Reading an antibody interface on a Pseudomonas Ada domain

The surface covered by this antibody runs along a short helix and the loop that follows it, mixing charged side chains with exposed leucines. It belongs to an Ada metal-binding domain-containing protein from Pseudomonas, and the binder is an Fv with heavy and light chains.

Target sequence: MNIQTALLPPHAEMVRAMLERDTAYEGVFFTAVKTTGIFCRPSCTARKPKPENVEFFAHADDCLSAGYRACLRCKPLDAAAIAPDWVQR

Starting binder: VH: QVQLVESGGNVVQPGRSLRLSCTASGFTVEDDNMHWVRQAPDKGLEWVAIIRYDSGPQFYADSVKGRFTISRDNSKDTLYLQMNSLRAEDTAVYYCAKVDYNLYSNGGFDVWGQGTTVTVSS VL: DIQMTQSPSTLSASVGDRVTITCRASQSISSYLAWYQQKPGKAPKLLIYKASNLQSGVPSRFSGSGSGTEFTLTISGLQPDDFATYYCQQYYYRRTFGQGTKVEIK

The predicted pose of the binder on its target:
């Protein structure tokens, strides 16, 4: 068992949080879409993939290591933002 | 003592196929994600493909998708690149490479082979 | 894809000089940038990762800075071993390389 798996919430919990765009999970896990090669924050506003096409990572950099590329909409590699860009201004 | 050695580069005609090998020593291929990166005189360095240590998906550059297949044989500590439907644009030195994940979020390729040359010309 | 543009393409310098190479990304890559050194007939060698972190075994005269779209590699006190070609590489969105900067002896 690798250290990443030990740090993640239960799978069903992550699936729920992803589908509901639950911002409470921001920074807790990242959603990697196997069919597109893109990874996202749990809160990403893009259309949600089917759960069977997804794997989860505890750290954004692990997504990069696995060959995924960052979503250009939610920018999961940028410094964590608690609020959207327009709020942080 | 991590080393990577590529082989199988050759001169071939367009449309033909070629298989490259990359043999590892000082680590096991089974434990790491492995990459192919190529360097052409007129296009410079281009990432080509990744294969994961687990059963996750492989990814390819758009320029080679559908024509190249990355694979490995862990019993031989060897990485492969099957190159089909070769084009003149595929002419390059091909490197296998890896990221050392012991340095969290390193991201850069810090282990490279010496390269093997593929020339596609008529 | 994210295009990486380096400047200058070629740079002439003397031993002891301070040299600066720049790399510009076509869109923000945060700090997900690496610098490599390459000598003729050899594979690239990693110098800097995550924009500013020195790879183990690389001399301290090398340093990197920048974030977003503009990045620099600086060599303070150029040595004979430093005449080479330098590449930047982003790993924010796939992995794309700059076209290279050749550092030549003046």
């Amino acid at each position: 068992m690798n250290i990443q798996t030990a740090l993640l919430p239960p799978h069903a919990e992550m699936v729920r949080a992803m589908l509901e765009r639950d911002t409470a999970y921001e920074g807790v896990f990242f959603t990697a879409v196997k069919t597109t090669g893109i990874f996202c924050r749990p809160s990403c506003t893009a259309r949600k993939p089917k759960p069977e096409n997804v794997e989860f990572f505890a750290h954004a950099d692990d997504c990069l290591s696995a060959g995924y590329r960052a979503c250009l909409r939610c920018k999961p590699l940028d410094a964590a933002a608690i609020a959207p860009d327009w709020v942080q201004r | 003592q991590v080393q990577l050695v590529e082989s199988g580069g050759n001169v071939v005609q367009p449309g033909r196929s070629l298989r490259l090998s990359c043999t590892a020593s000082g680590f096991t291929v089974e434990d790491d994600n492995m990459h192919w990166v190529r360097q052409a005189p007129d296009k410079g360095l281009e990432w080509v493909a990744i294969i994961r240590y687990d059963s996750g998906p492989q990814f390819y550059a758009d320029s080679v998708k559908g024509r190249f297949t990355i694979s490995r044989d862990n019993s031989k500590d060897t990485l492969y690149l099957q190159m089909n439907s070769l084009r003149a644009e595929d002419t390059a030195v091909y490197y296998c490479a890896k990221v050392d994940y012991n340095l969290y979020s390193n991201g850069g390729f810090d282990v490279w082979g010496q390269g093997t040359t593929v020339t596609v010309s008529s | 894809d994210i295009q990486m543009t380096q400047s200058p393409s070629t740079l002439s310098a003397s031993v002891g000089d301070r040299v600066t190479i720049t790399c510009r990304a076509s869109q923000s890559i945060s700090s997900y940038l690496a610098w490599y050194q390459q000598k003729p007939g050899k594979a690239p060698k990693l110098l800097i990762y995550k924009a500013s972190n020195l790879q183990s075994g690389v001399p301290s005269r090398f340093s990197g800075s920048g974030s977003g779209t503009e990045f620099t590699l600086t060599i303070s006190g150029l040595q004979p071993d430093d005449f080479a070609t330098y590449y930047c590489q982003q790993y924010y969105y796939r992995r794309t390389f700059g076209q290279g900067t050749k550092v030549e002896i003046k």

Binder residues carry the prefix H: or L: for heavy or light, target residues carry none, and numbering is sequential along each chain. All structures here, and all verdicts on whether an edit helps, hurts or leaves binding alone, come from computation rather than measurement. Each candidate is built on the running best and compared with it.

What does Y to H at position L:92 do? The candidate is predicted to bind worse. In CDR-L3, the tyrosine lies against A70 and L77 and hydrogen bonds to D78. Histidine is shorter and less hydrophobic, so it may struggle to do both jobs, but the complex cannot be modelled reliably enough to tell.

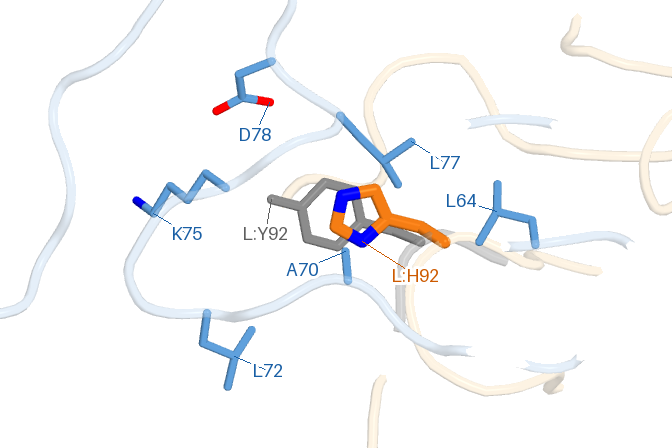
Y to H at L:92 near A70, L77 and D78, with the old side chain gray, the new one orange and target residues blue. Each close-up shows one of several predicted models, with close polar atoms joined by dashes; the description keeps to bonds found in a majority of the models.

How about G to L at position H:107? The modelled interaction gets stronger. The CDR-H3 glycine has no lasting contact with the target, whereas leucine rests against D61, L64 and S65, probably filling vacant space along the helix. This becomes the running best.

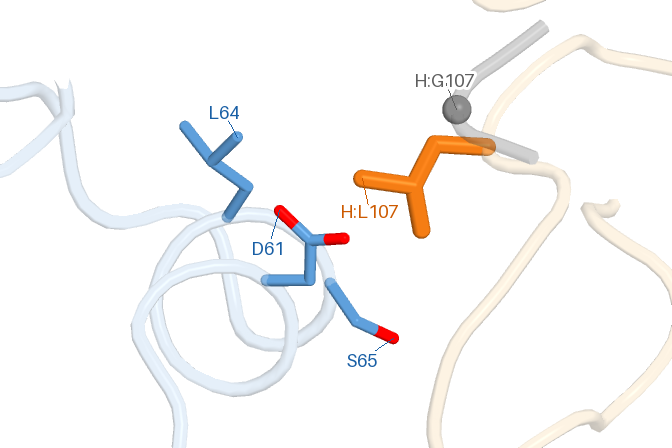
G to L at H:107, beside D61, L64 and S65.

Does L to F at position H:103 matter? Predicted binding is about the same. Neither side chain settles against the target from this spot in CDR-H3, so the ring seems to have nothing to grip. Leucine stays.

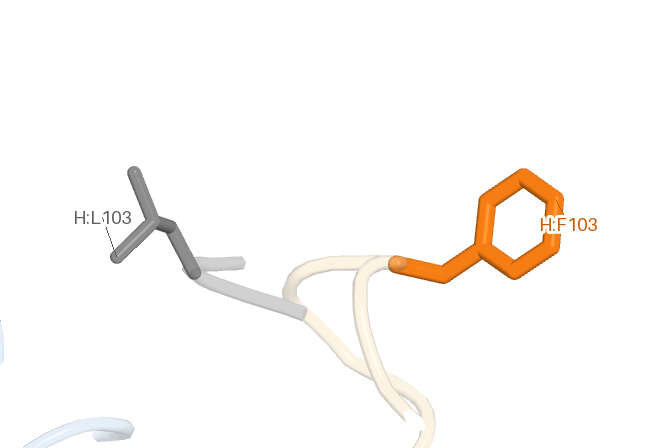
L to F at H:103, with the old binder overlaid on the new pose and no target residue close enough to draw.

What happens with Q to K at position H:58 and Y to R at position H:104? The pair outperforms in silico and is carried forward. H:58, in CDR-H2, stays clear of the target throughout. H:104 trades a contact with I3 for a salt bridge to D62, a hydrogen bond to the Q4 backbone and contact with H59 and D61. A positive charge suits this acidic end of the helix, though neither edit is tested alone.

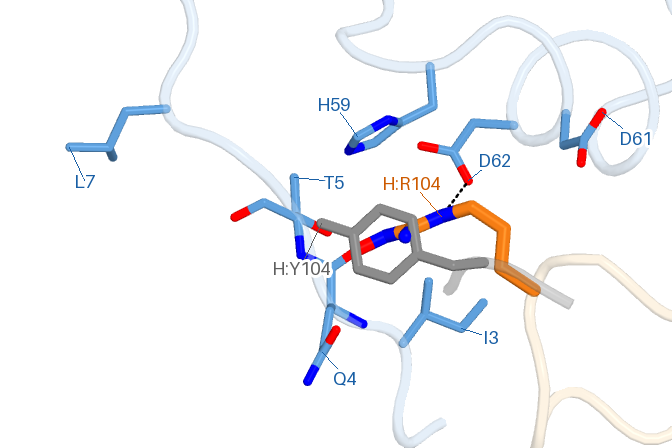
Y to R at H:104, among I3, Q4, H59, D61 and D62.

And I to Y at position H:50 with Y to F at position L:32? This candidate is predicted to bind far worse. The CDR-H2 isoleucine sits against G67, while the CDR-L1 tyrosine hydrogen bonds to D61 and leans on L64 and L77. Crowding at G67 or loss of the tyrosine hydroxyl could be responsible, but no trustworthy placement of the binder emerges.

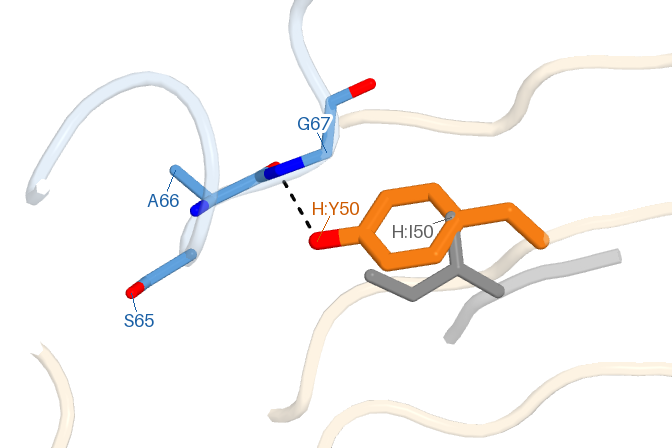
I to Y at H:50, near S65, A66 and G67.

Where do P to L at position H:57 and Y to L at position H:101 lead? Together they are computed to be strongly unfavorable. H:57, in CDR-H2, still meets K34, but H:101, in CDR-H3, gives up its contact with M1 and its hydrogen bond to S65. Elsewhere, H:D54 comes near the like-charged E55, H:R104 leaves D61, and L:Y92 loses a backbone hydrogen bond with A70.

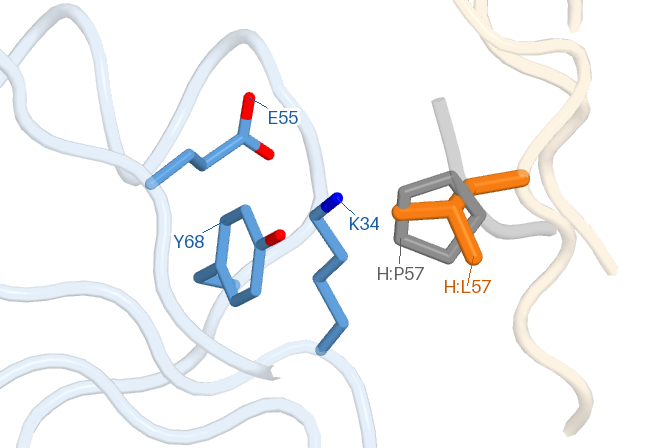
P to L at H:57, with K34, E55 and Y68.

What comes of I to P at position H:50? The edit is expected to reduce affinity sharply. Proline only grazes G67, and although H:N33 gains a hydrogen bond to S65, the backbone bond between L:Y92 and A70 disappears. Proline restricts the main chain and lacks an amide hydrogen, so it may distort the base of CDR-H2.

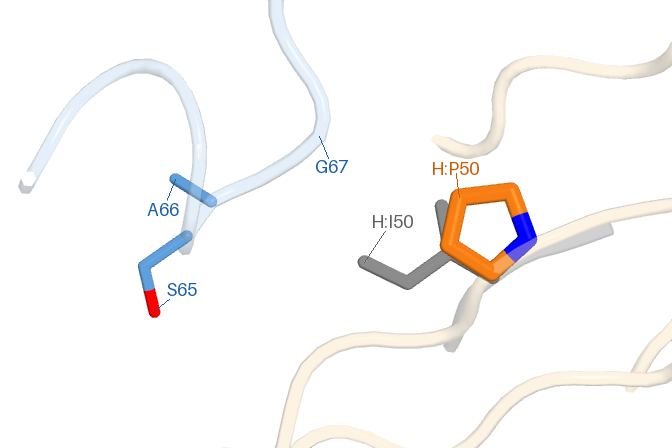
I to P at H:50, next to S65, A66 and G67.

How does P to L at position H:57 fare alone? It underperforms badly in silico, so this edit could account for the earlier pair's loss. The K34 contact survives and H:R52 gains a hydrogen bond to Y68, while H:D54 again approaches E55. The loop may be shifting, but these contacts do not clearly explain so large a drop.

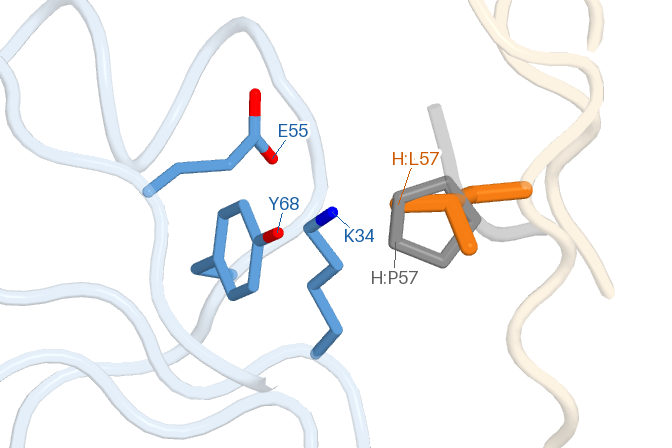
P to L at H:57 as a single edit, near K34, E55 and Y68.

What about Y to S at position L:93 with R to G at position L:94? The candidate is predicted to bind better and becomes the running best. The old CDR-L3 tyrosine hydrogen bonds to R69 and touches L72, while the arginine puts its positive charge beside that of R69. Now serine hydrogen bonds to the A70 backbone, glycine just brushes R69, and L:Y92 reaches L72. Less repulsion and a closer fit may both contribute.

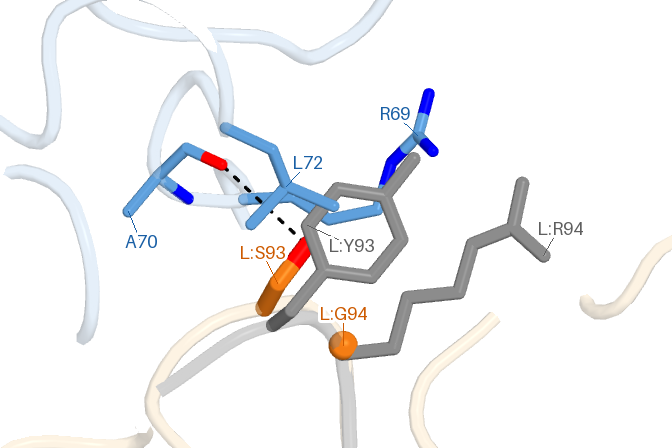
Y to S at L:93 and R to G at L:94, facing R69, A70 and L72.

What follows from R to D at position H:52 and L to P at position H:107? The modelled interaction gets much weaker. In CDR-H2, a salt bridge to E55 turns into a meeting of negative charges, though contact with A66 remains. Proline at H:107 abandons D61 and L64 and scarcely reaches S65. Either change could plausibly be costly.

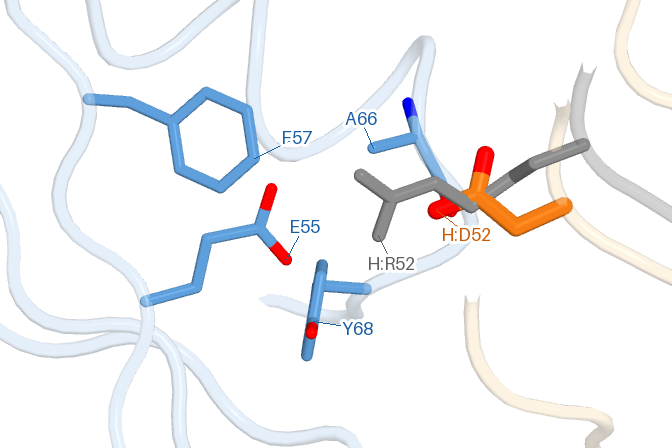
R to D at H:52, with E55, F57, A66 and Y68.

Do S to D at position H:55 and Y to E at position H:101 make a difference? Computed binding holds roughly steady. H:55, in CDR-H2, does not engage the target in either form. Glutamate at H:101 hydrogen bonds to S65, which the tyrosine by now only skims, and H:N33 also bonds to S65. These additions bring no clear benefit, and neither edit is kept.

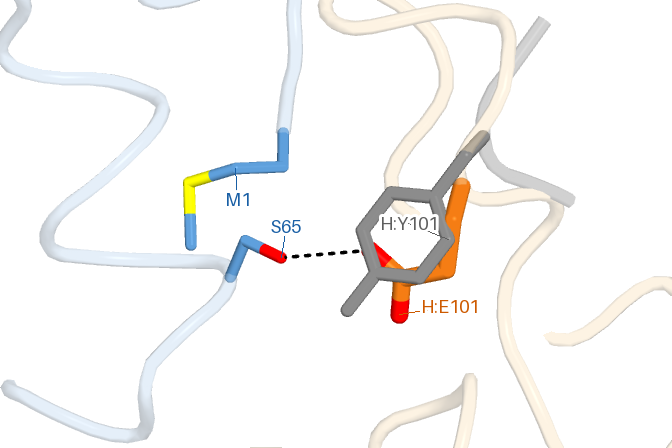
Y to E at H:101, near M1 and S65.

How does the design respond to S to W at position L:93 and G to E at position L:94? It is predicted to bind far worse. Tryptophan spreads over R69, A70 and L72, and glutamate forms a salt bridge with R69, but the serine's bond to the A70 backbone is gone. Attractive as the new contacts look, larger side chains may keep this loop from sitting properly.

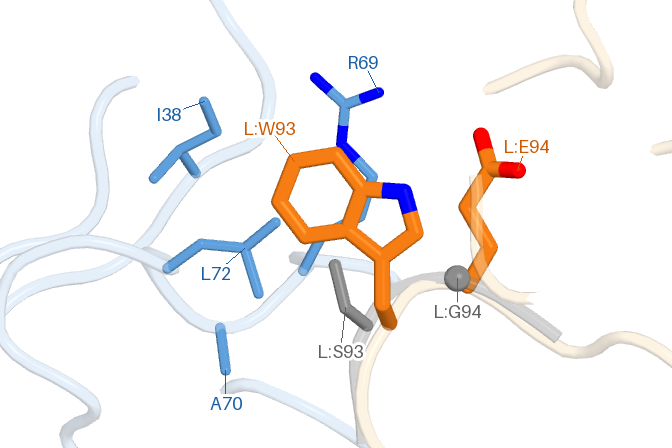
S to W at L:93 and G to E at L:94, around I38, R69, A70 and L72.

What does S to D at position H:55 do by itself? The edit is computed to be roughly neutral. Like serine, aspartate finds no regular partner on the target, and the running best stands.

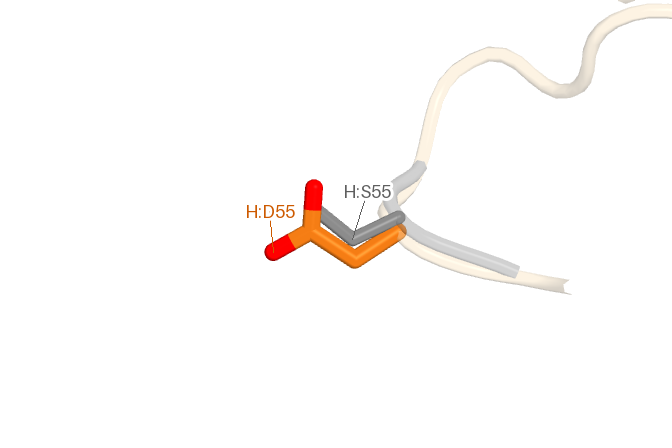
S to D at H:55, with no target residue near enough to show.

And P to R at position H:57 with Y to M at position L:92? The combination is expected to reduce affinity greatly. Arginine brings a positive charge up against K34. Methionine keeps the backbone bond with A70 and the contact with L77, but loses the hydrogen bond to D78 and the close fit against A70, L72 and D78. Repulsion and lost coverage are both reasonable suspects.

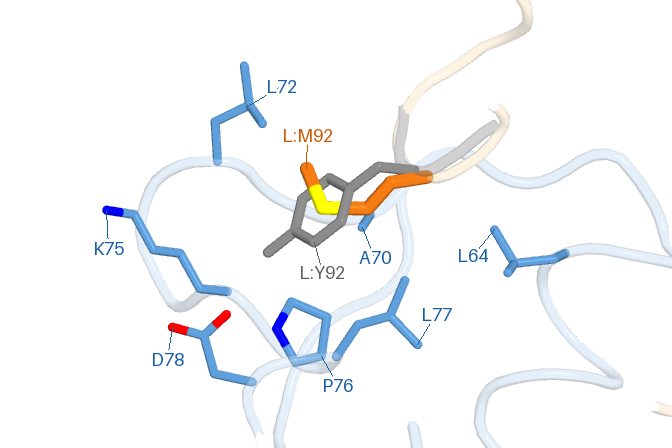
Y to M at L:92, among A70, L72, L77 and D78.

Does Y to W at position H:101 change things? The modelled interaction is about as strong as before. Tyrosine hardly reaches S65 and tryptophan makes no lasting contact, while H:N33 picks up a hydrogen bond to S65. This position appears to contribute little, and tyrosine is retained.

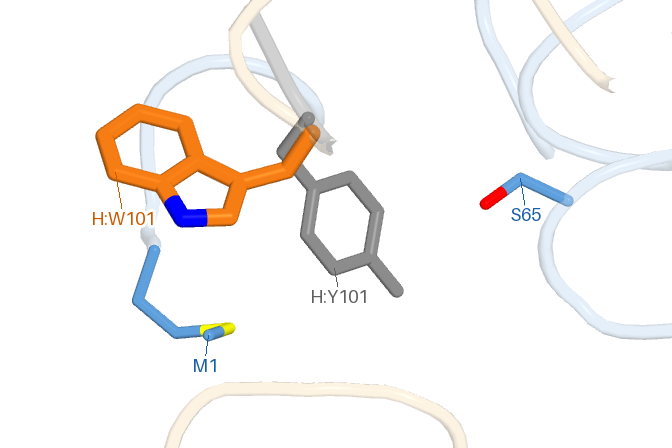
Y to W at H:101, shown with M1 and S65.

What if P to L at position H:57 accompanies Y to E at position H:101? The candidate performs on a par with the running best in silico and does not replace it. Leucine touches Y68 as well as K34, while glutamate stays off the target. H:R52 bonds to the A66 backbone, and H:I50 leaves G67. The earlier penalty for leucine is absent, but both the accompanying edit and CDR-L3 now differ.

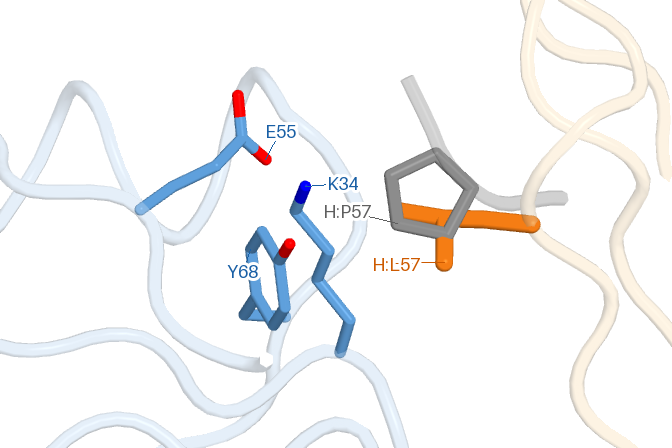
P to L at H:57, beside K34, E55 and Y68.

How does P to L at position H:57 do with V to G at position H:99? Predicted binding is again little changed, and the edits are dropped. Leucine keeps the K34 contact, and H:99 in CDR-H3 has no steady partner either way. H:D54 nears E55 here too, so that repulsion alone cannot explain the earlier losses. The effect of leucine seems to depend on the surrounding sequence.

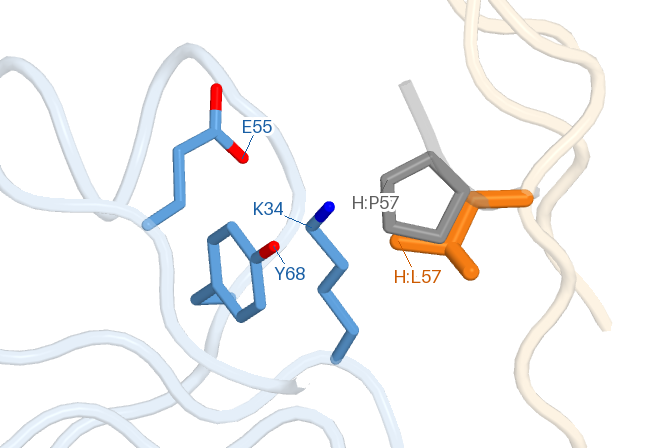
P to L at H:57, drawn with K34, E55 and Y68.

What is the effect of S to G at position L:93 and G to S at position L:94? The swap is computed to be unfavorable. The hydrogen bond to the A70 backbone vanishes, and both residues only skim the target. Small size is apparently not enough, and the placement of the serine seems to matter.

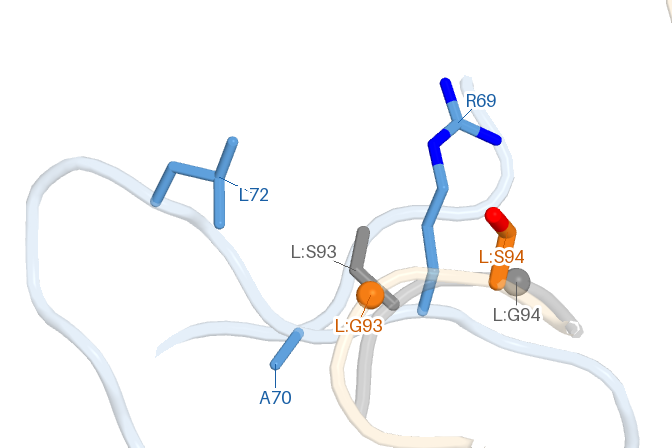
S to G at L:93 and G to S at L:94, near R69, A70 and L72.

The best design overall carries H:K58, H:R104, H:L107, L:S93 and L:G94. It is predicted to bind far better than the start, with a confidently modelled interface.

Final binder: VH: QVQLVESGGNVVQPGRSLRLSCTASGFTVEDDNMHWVRQAPDKGLEWVAIIRYDSGPKFYADSVKGRFTISRDNSKDTLYLQMNSLRAEDTAVYYCAKVDYNLRSNLGFDVWGQGTTVTVSS VL: DIQMTQSPSTLSASVGDRVTITCRASQSISSYLAWYQQKPGKAPKLLIYKASNLQSGVPSRFSGSGSGTEFTLTISGLQPDDFATYYCQQYYSGRTFGQGTKVEIK

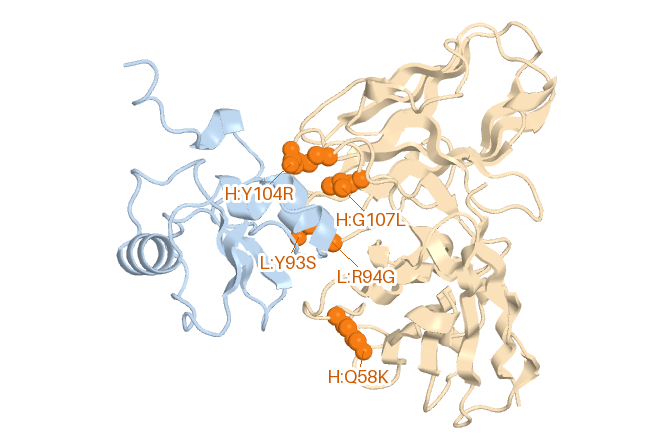
The final complex, with the target pale blue, the binder pale orange and side chains that differ from the start as orange spheres.

So what does this target want? Along the helix, the predictions favor a hydrophobic leucine at H:107, a positive arginine at H:104 facing D62, and a tyrosine at L:32 bonding to D61. On the following loop, they favor tyrosine at L:92 to cover A70, L72 and L77 and reach D78, followed by serine and glycine. The heavy chain also supplies H:N33 at the S65 backbone, H:I50 at G67, a positive H:R52 opposite E55, and the aromatic H:F59 over G37, G67 and Y68. Proline remains the safer choice at H:57.

The predictions argue against like charges facing E55, K34 or R69, bulky residues at L:93 and L:94, and proline at H:50 or H:107, although most of these warnings come from paired edits. The substitutions tried at H:55, H:101 and H:103 offer no computed gain.